Q: The target is an MGMT family protein from Desulfuromonadales: MAEKKTGLLFQCIYTLVKQIPPGYVCSYGCLAQKVGCTARTVGFALSALPARNDVPWQRIVNSRGMISPRADGGRHQLQRDLLEIEGVCFDGTNRIDLIAHGWNFP

The starting minibinder is: MSEKEREKKRENIEMILDAGKAIMITIIERYAKKFGSKKSSKKKKKFKKKYKEIVKLAKKGGLDEKEVVKKVKSAIKDFKKQ

Predicted starting complex, target first:
Amino acid sequence: MAEKKTGLLFQCIYTLVKQIPPGYVCSYGCLAQKVGCTARTVGFALSALPARNDVPWQRIVNSRGMISPRADGGRHQLQRDLLEIEGVCFDGTNRIDLIAHGWNFP
Amino acid sequence: MSEKEREKKRENIEMILDAGKAIMITIIERYAKKFGSKKSSKKKKKFKKKYKEIVKLAKKGGLDEKEVVKKVKSAIKDFKKQ
């Protein structure tokens, strides 16, 4: 029961992340609210993705507009590089302007 | 550099190249919708040529992650310039 619900929840999370266009980001909390789960669960779902996947996980950041320290295994620099390729700008304190780059799900 | 570190570096470079290609497909499609397929086709060819060179250099091991990122960004910027 719990495993089946977790699998459905992760798929819901991935489906919504795939809707975020390049150049935009969403916080863990905002995505969690849309899905109906916790920000921690969003983090777990993204960390469960294999190295090669079609989910734009790089577009999920924390509520401060920063790459989460919980991003695993040295992915911090990779996430930054991918976002910069998409045209996302980081300011001098390594923050993304969530007004400029934040995604509002329809 | 350890074998584990070398493998991780290769994986990261592949992710960067895959991401750049995927993003450019999206950008090209948006451009064609806005400005028409004729103008988009010329720009698409120019991007493909530049991107093949980036992939070729990366396969030879001639580029580190930062160099790949820089070249991918430059290719995207060149596409948007015209």

A: Nothing here is measured in a lab; the structures and the effects on binding are all computed predictions.

Q: The first candidate carries binder mutations I23L, T26S and V69S. In helix 1, I23 packs against target P22 and E86, and T26 against P22; in helix 3, V69 meets target D81. Is this favourable?

A: No, it is predicted to be unfavourable, so the starting design remains the reference. L23 keeps only P22, S26 has no steady contact, and S69 still meets D81. Thinner packing may be responsible, but no single mutation can be blamed.

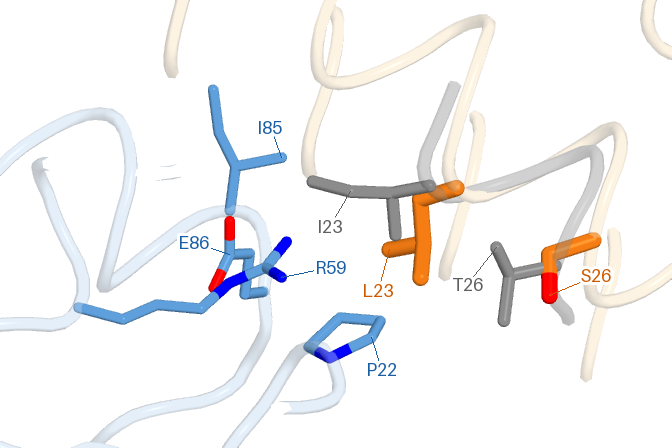
I23L and T26S near target P22, R59, I85 and E86, with old side chains gray, new ones orange and target residues blue. These views use one predicted model apiece and draw its polar contacts as dashes; some don't hold up in repeat predictions, and the text doesn't count them.

Q: Binder E14 forms a salt bridge with target R52, D18 has no steady partner, and V72 rests on target I85. Do E14W, D18E and V72Y together reduce binding?

A: Yes, predicted binding drops. W14 lies against R52, E18 finds no lasting partner, and Y72 stays on I85. Either the lost charge pair or the added bulk could contribute.

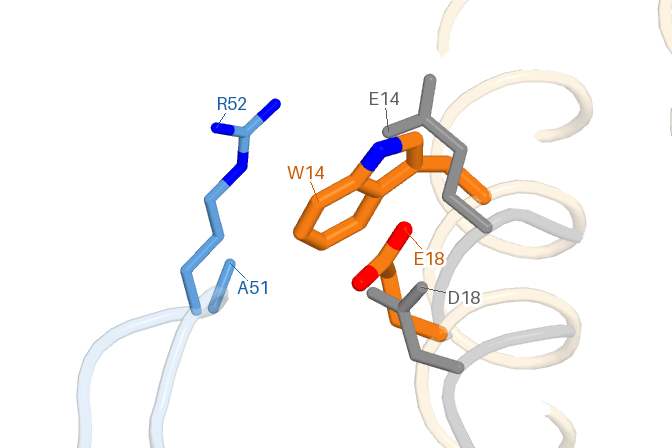
E14W and D18E near target A51 and R52.

Q: What is the expected outcome of I76D, where helix 3 grazes target I85?

A: Probably unchanged binding. D76 also just brushes I85, so this position may be too peripheral for a charge to matter.

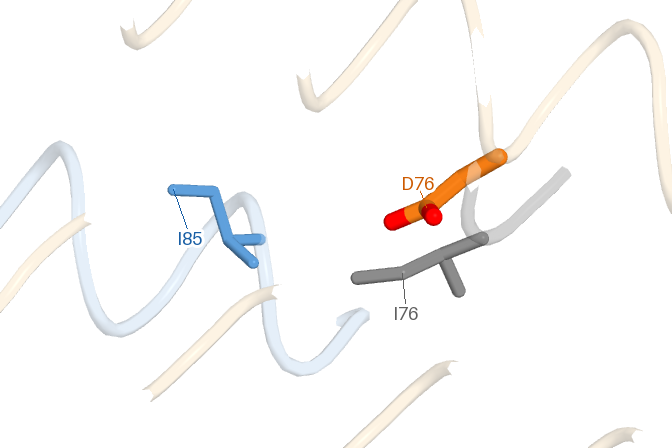
I76D beside target I85.

Q: Can E14Y, I23D and V69F, replacing side chains that meet target R52, P22 and E86, and D81 respectively, out-bind the reference?

A: No, the candidate is predicted to fall far short, with no reliable bound arrangement. An aspartate near acidic E86 could be repelled, though the three effects cannot be separated.

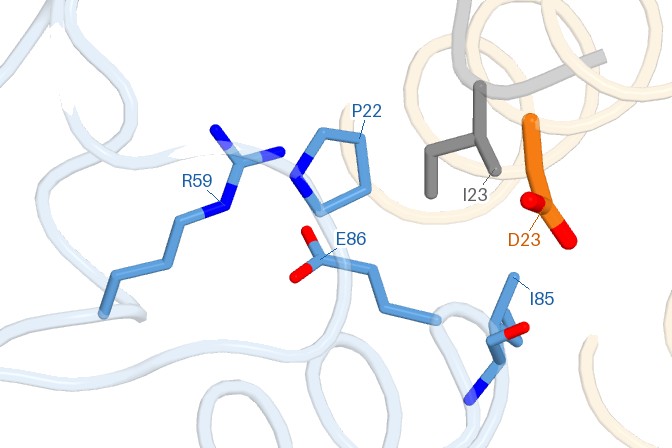
I23D near target P22, R59, I85 and E86.

Q: Binder G20 skims target I85, I23 sits on P22 and E86, and K73 lies against E84 and I85, forming a salt bridge with E84. Are G20N, I23R and K73R favourable together?

A: No, they are strongly unfavourable in the prediction, and the binder's placement becomes uncertain. Adding a side chain at G20 might crowd the interface, but that is not tested alone.

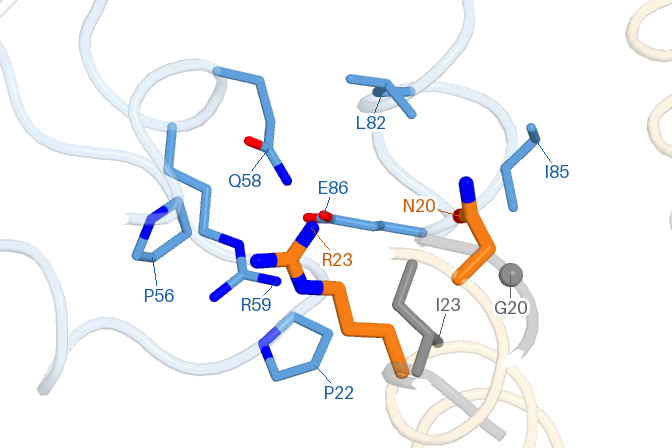
I23R and G20N near target P22, P56, Q58, R59, L82, I85 and E86.

Q: Binder I16 contacts target L78, D18 has no steady partner, and T26 touches target P22. Do I16S, D18R and T26E reduce binding?

A: Yes, predicted binding falls sharply, leaving no trustworthy picture of the complex. Polar or charged groups may suit those nonpolar partners poorly.

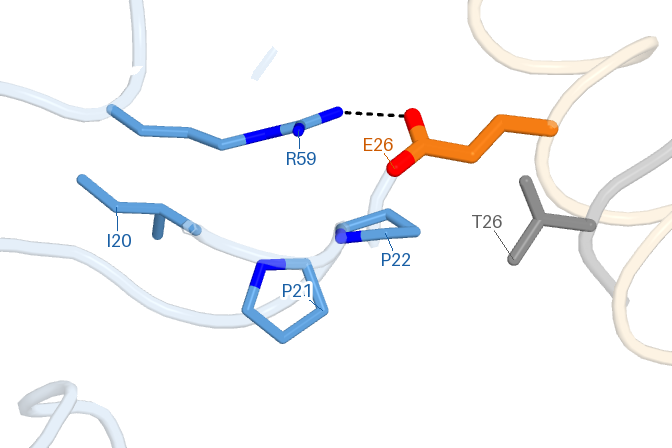
T26E near target I20, P21, P22 and R59.

Q: What is expected of N12L, where the helix 1 asparagine leans on target L78?

A: Probably diminished binding. L12 still meets L78, so the contacts do not explain the loss.

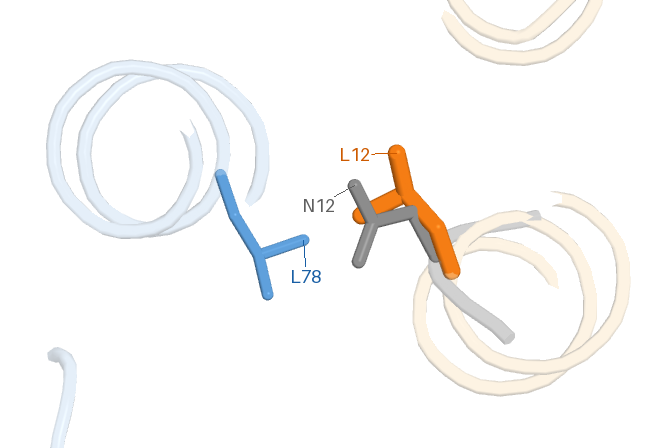
N12L beside target L78.

Q: Can N12I, at that same contact with L78, out-bind the reference?

A: No, it is a predicted tie, and N12 stays. I12 also rests on L78. Neither hydrophobic replacement helps, suggesting that a greasier side chain alone gains nothing here.

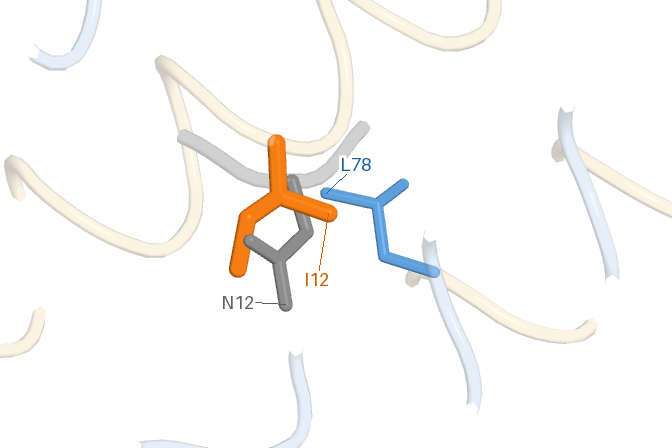
N12I beside target L78.

Q: Is I16N favourable, given that the isoleucine packs against target L78?

A: No, it is predicted to be very unfavourable, and no convincing complex emerges. With the earlier serine candidate, this suggests that position 16 needs a nonpolar side chain.

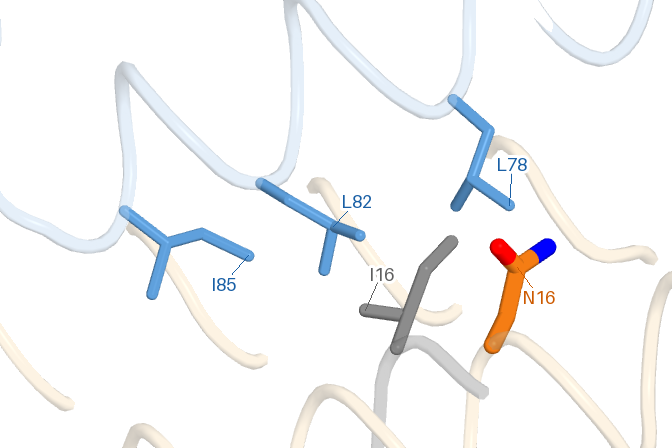
I16N near target L78, L82 and I85.

Q: Binder A22, in helix 1, has no steady target contact. Does A22G reduce binding?

A: No, it increases predicted binding, and this candidate becomes the reference. G22 makes no steady contact either, so the gain is unexplained. Glycine usually destabilizes helices, though losing the methyl group might let this one settle differently.

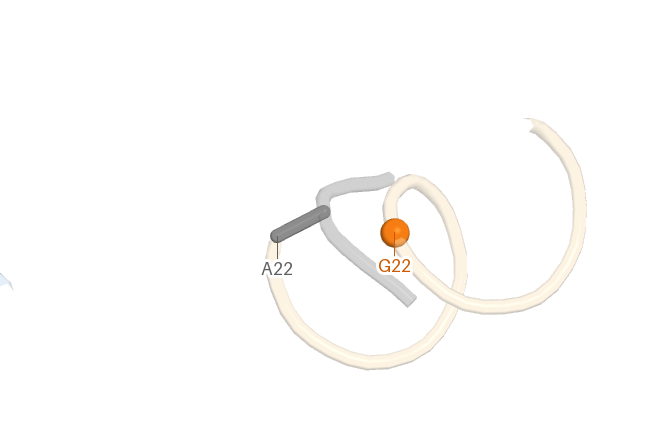
A22G, with no target residue close enough to be drawn.

Q: In this reference, binder T26 has no lasting hold on the target. What is the expected outcome of T26F?

A: Probably diminished binding. F26 reaches target P22, while binder M15 picks up target A51 and I16 picks up I85. The new contacts do not account for the decline.

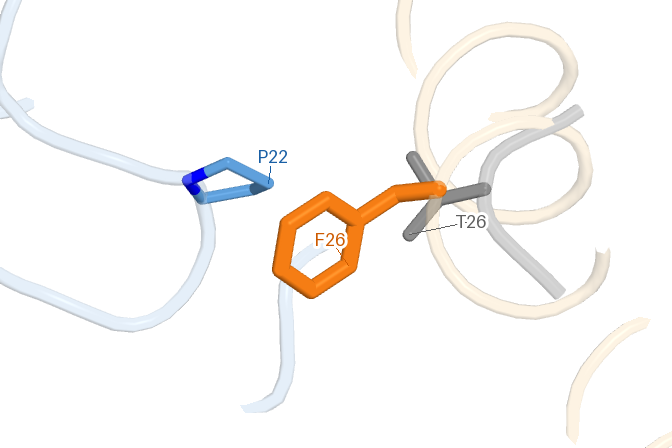
T26F beside target P22.

Q: Can V69D, replacing the valine against target D81, out-bind the reference?

A: No, it falls far short in the prediction. D69 still meets D81, bringing two negative charges together, and repulsion is the likely cost.

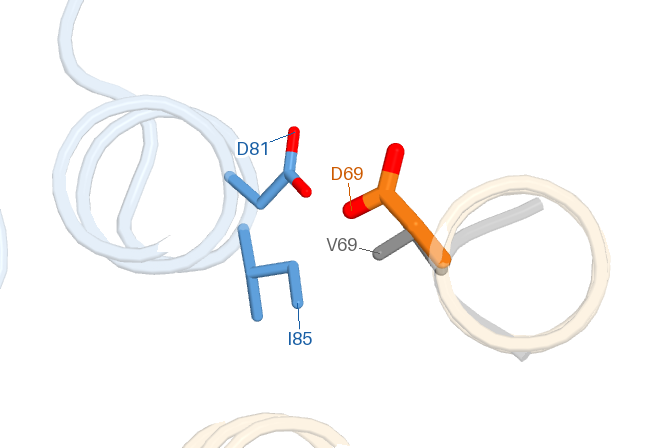
V69D near target D81 and I85.

Q: Is I16V, which shortens the side chain on target L78, favourable?

A: No, it is predicted to be unfavourable. V16 only grazes L78, L82 and I85, and binder E65 comes near the like-charged target D81. Valine seems too short to fill the space.

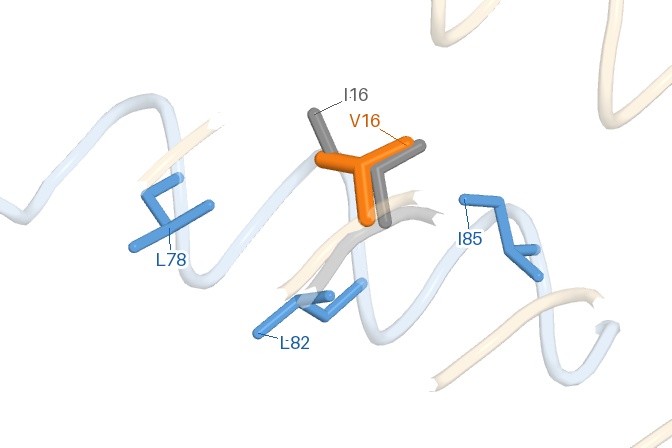
I16V near target L78, L82 and I85.

Q: Binder K73 lies against target E84 and I85, pairing its charge with E84. Does K73V reduce binding?

A: Yes, predicted binding weakens. V73 keeps only I85. Binder I16 gains target D81 and I85, and V69 gains I85, while I23 loses it. The reshuffling apparently cannot replace the salt bridge.

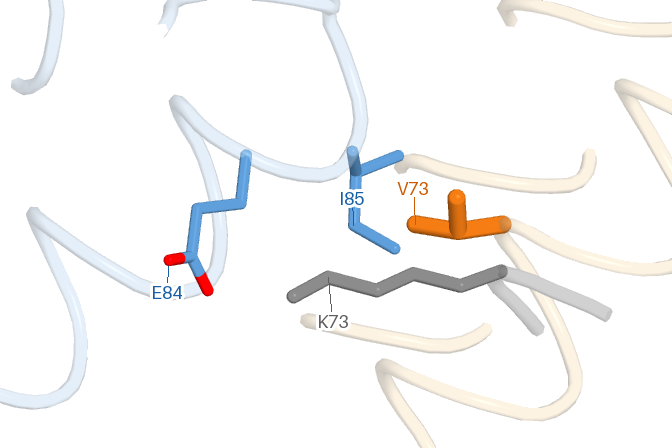
K73V near target E84 and I85.

Q: What is expected of V69E, again at the valine on target D81?

A: Probably much diminished binding. E69 packs against D81 and I85, and binder M15 gains target A51, but the new carboxylate sits near both D81 and E84. As with aspartate, repulsion likely dominates.

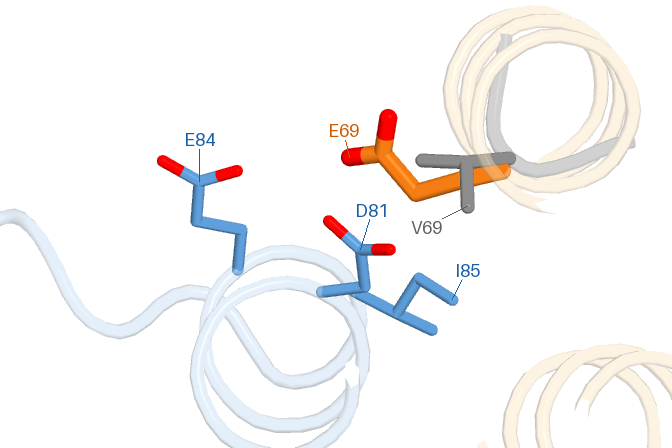
V69E near target D81, E84 and I85.

Q: Can I16M, swapping the isoleucine on target L78 for a longer chain, out-bind the reference?

A: No, it is predicted to fall short. M16 reaches L78, D81 and I85, while binder I23 loses I85. Isoleucine's shape, as well as its hydrophobicity, seems to matter.

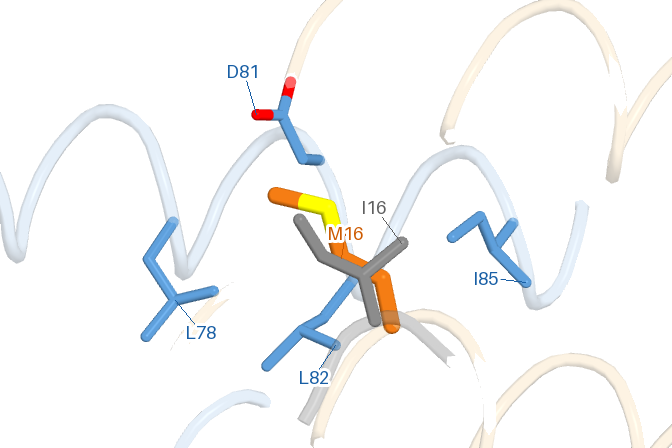
I16M near target L78, D81, L82 and I85.

Q: Binder I23 contacts target P22, I85 and E86, T26 has no steady partner, and I76 brushes I85. Are I23R, T26F and I76V favourable together?

A: Yes, they are predicted to be favourable, and all three join A22G in the new reference. R23 lies against E86, F26 covers P22, V76 has no steady contact, and binder M15 gains target L82. Arginine may suit the acidic neighbour while the ring takes over P22, though no salt bridge to E86 appears. T26F alone fares worse, and I23R features in an earlier, much poorer candidate, so the credit belongs to the combination.

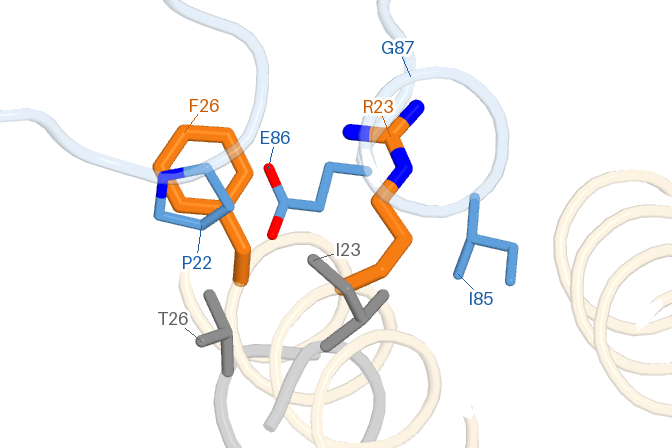
I23R and T26F near target P22, I85, E86 and G87.

Q: Binder S74, in helix 3, makes no steady target contact. Does S74A reduce binding?

A: No, predicted binding holds, and the reference stays. A74 has no steady partner either, which probably explains the tolerance.

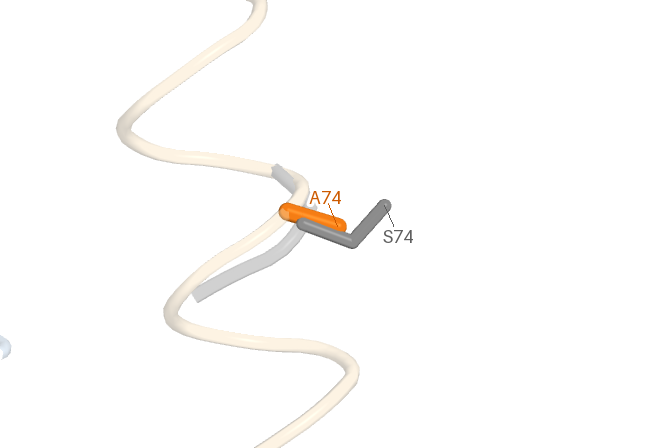
S74A, with no target residue close enough to be drawn.

Q: Binder E14 now only brushes target R52. What is the expected outcome of E14N?

A: Probably unchanged binding, so E14 stays. N14 has no lasting contact, and F26 slips off target P22. The glutamate seems dispensable in this reference, perhaps because binder E7 pairs with R52.

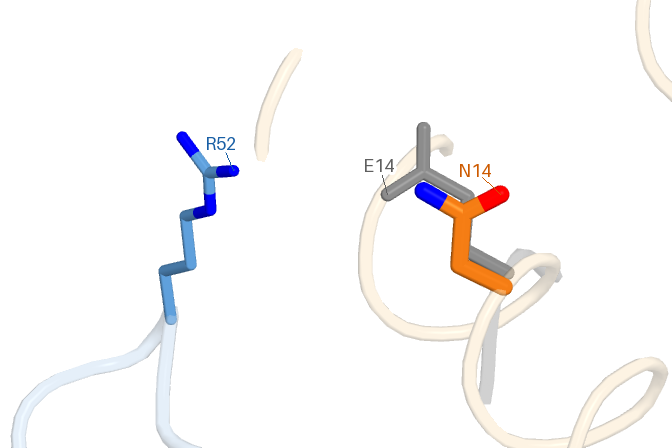
E14N beside target R52.

Q: Which design is best overall?

A: The one carrying A22G, I23R, T26F and I76V, with a confidently modelled interface and far better predicted binding than the start: MSEKEREKKRENIEMILDAGKGRMIFIIERYAKKFGSKKSSKKKKKFKKKYKEIVKLAKKGGLDEKEVVKKVKSAVKDFKKQ

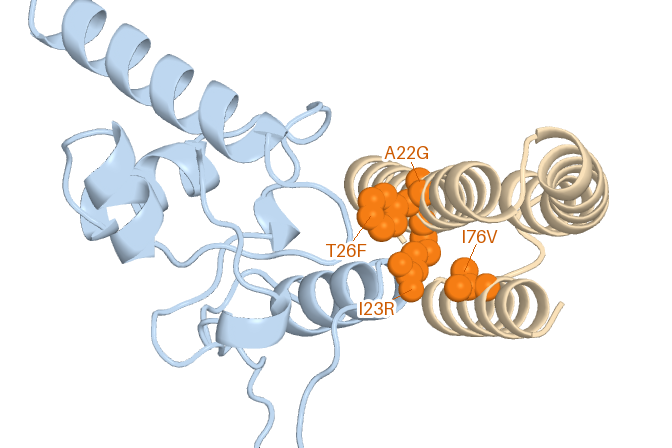
The whole final complex, with the target pale blue, the binder pale orange and side chains that differ from the start as orange spheres.

Q: What does this target want from a binder?

A: The predictions favour nonpolar packing on the target's helical L78, L82 and I85, with complementary charges nearby. Binder position 16 prefers isoleucine on L78 to every alternative tried. M15 covers target W57, L78 and L82, and V72 rests on I85, though neither is tested alone. Position 12, also on L78, accepts asparagine or isoleucine better than leucine.

Along the target's acidic stretch, the predictions favour uncharged V69 against D81 and positive K73 paired with E84. Binder R23 on E86 and F26 on P22 are favoured in combination with V76, while E7 supplies a salt bridge to target R52. Glycine is preferred to alanine at binder position 22, for reasons the contacts do not reveal, and positions 74 and 76 appear tolerant.

Above all, the predictions argue against an acid at binder position 69 or a polar side chain at 16, and also against giving up the lysine at 73. Extra contacts alone do not ensure better predicted binding.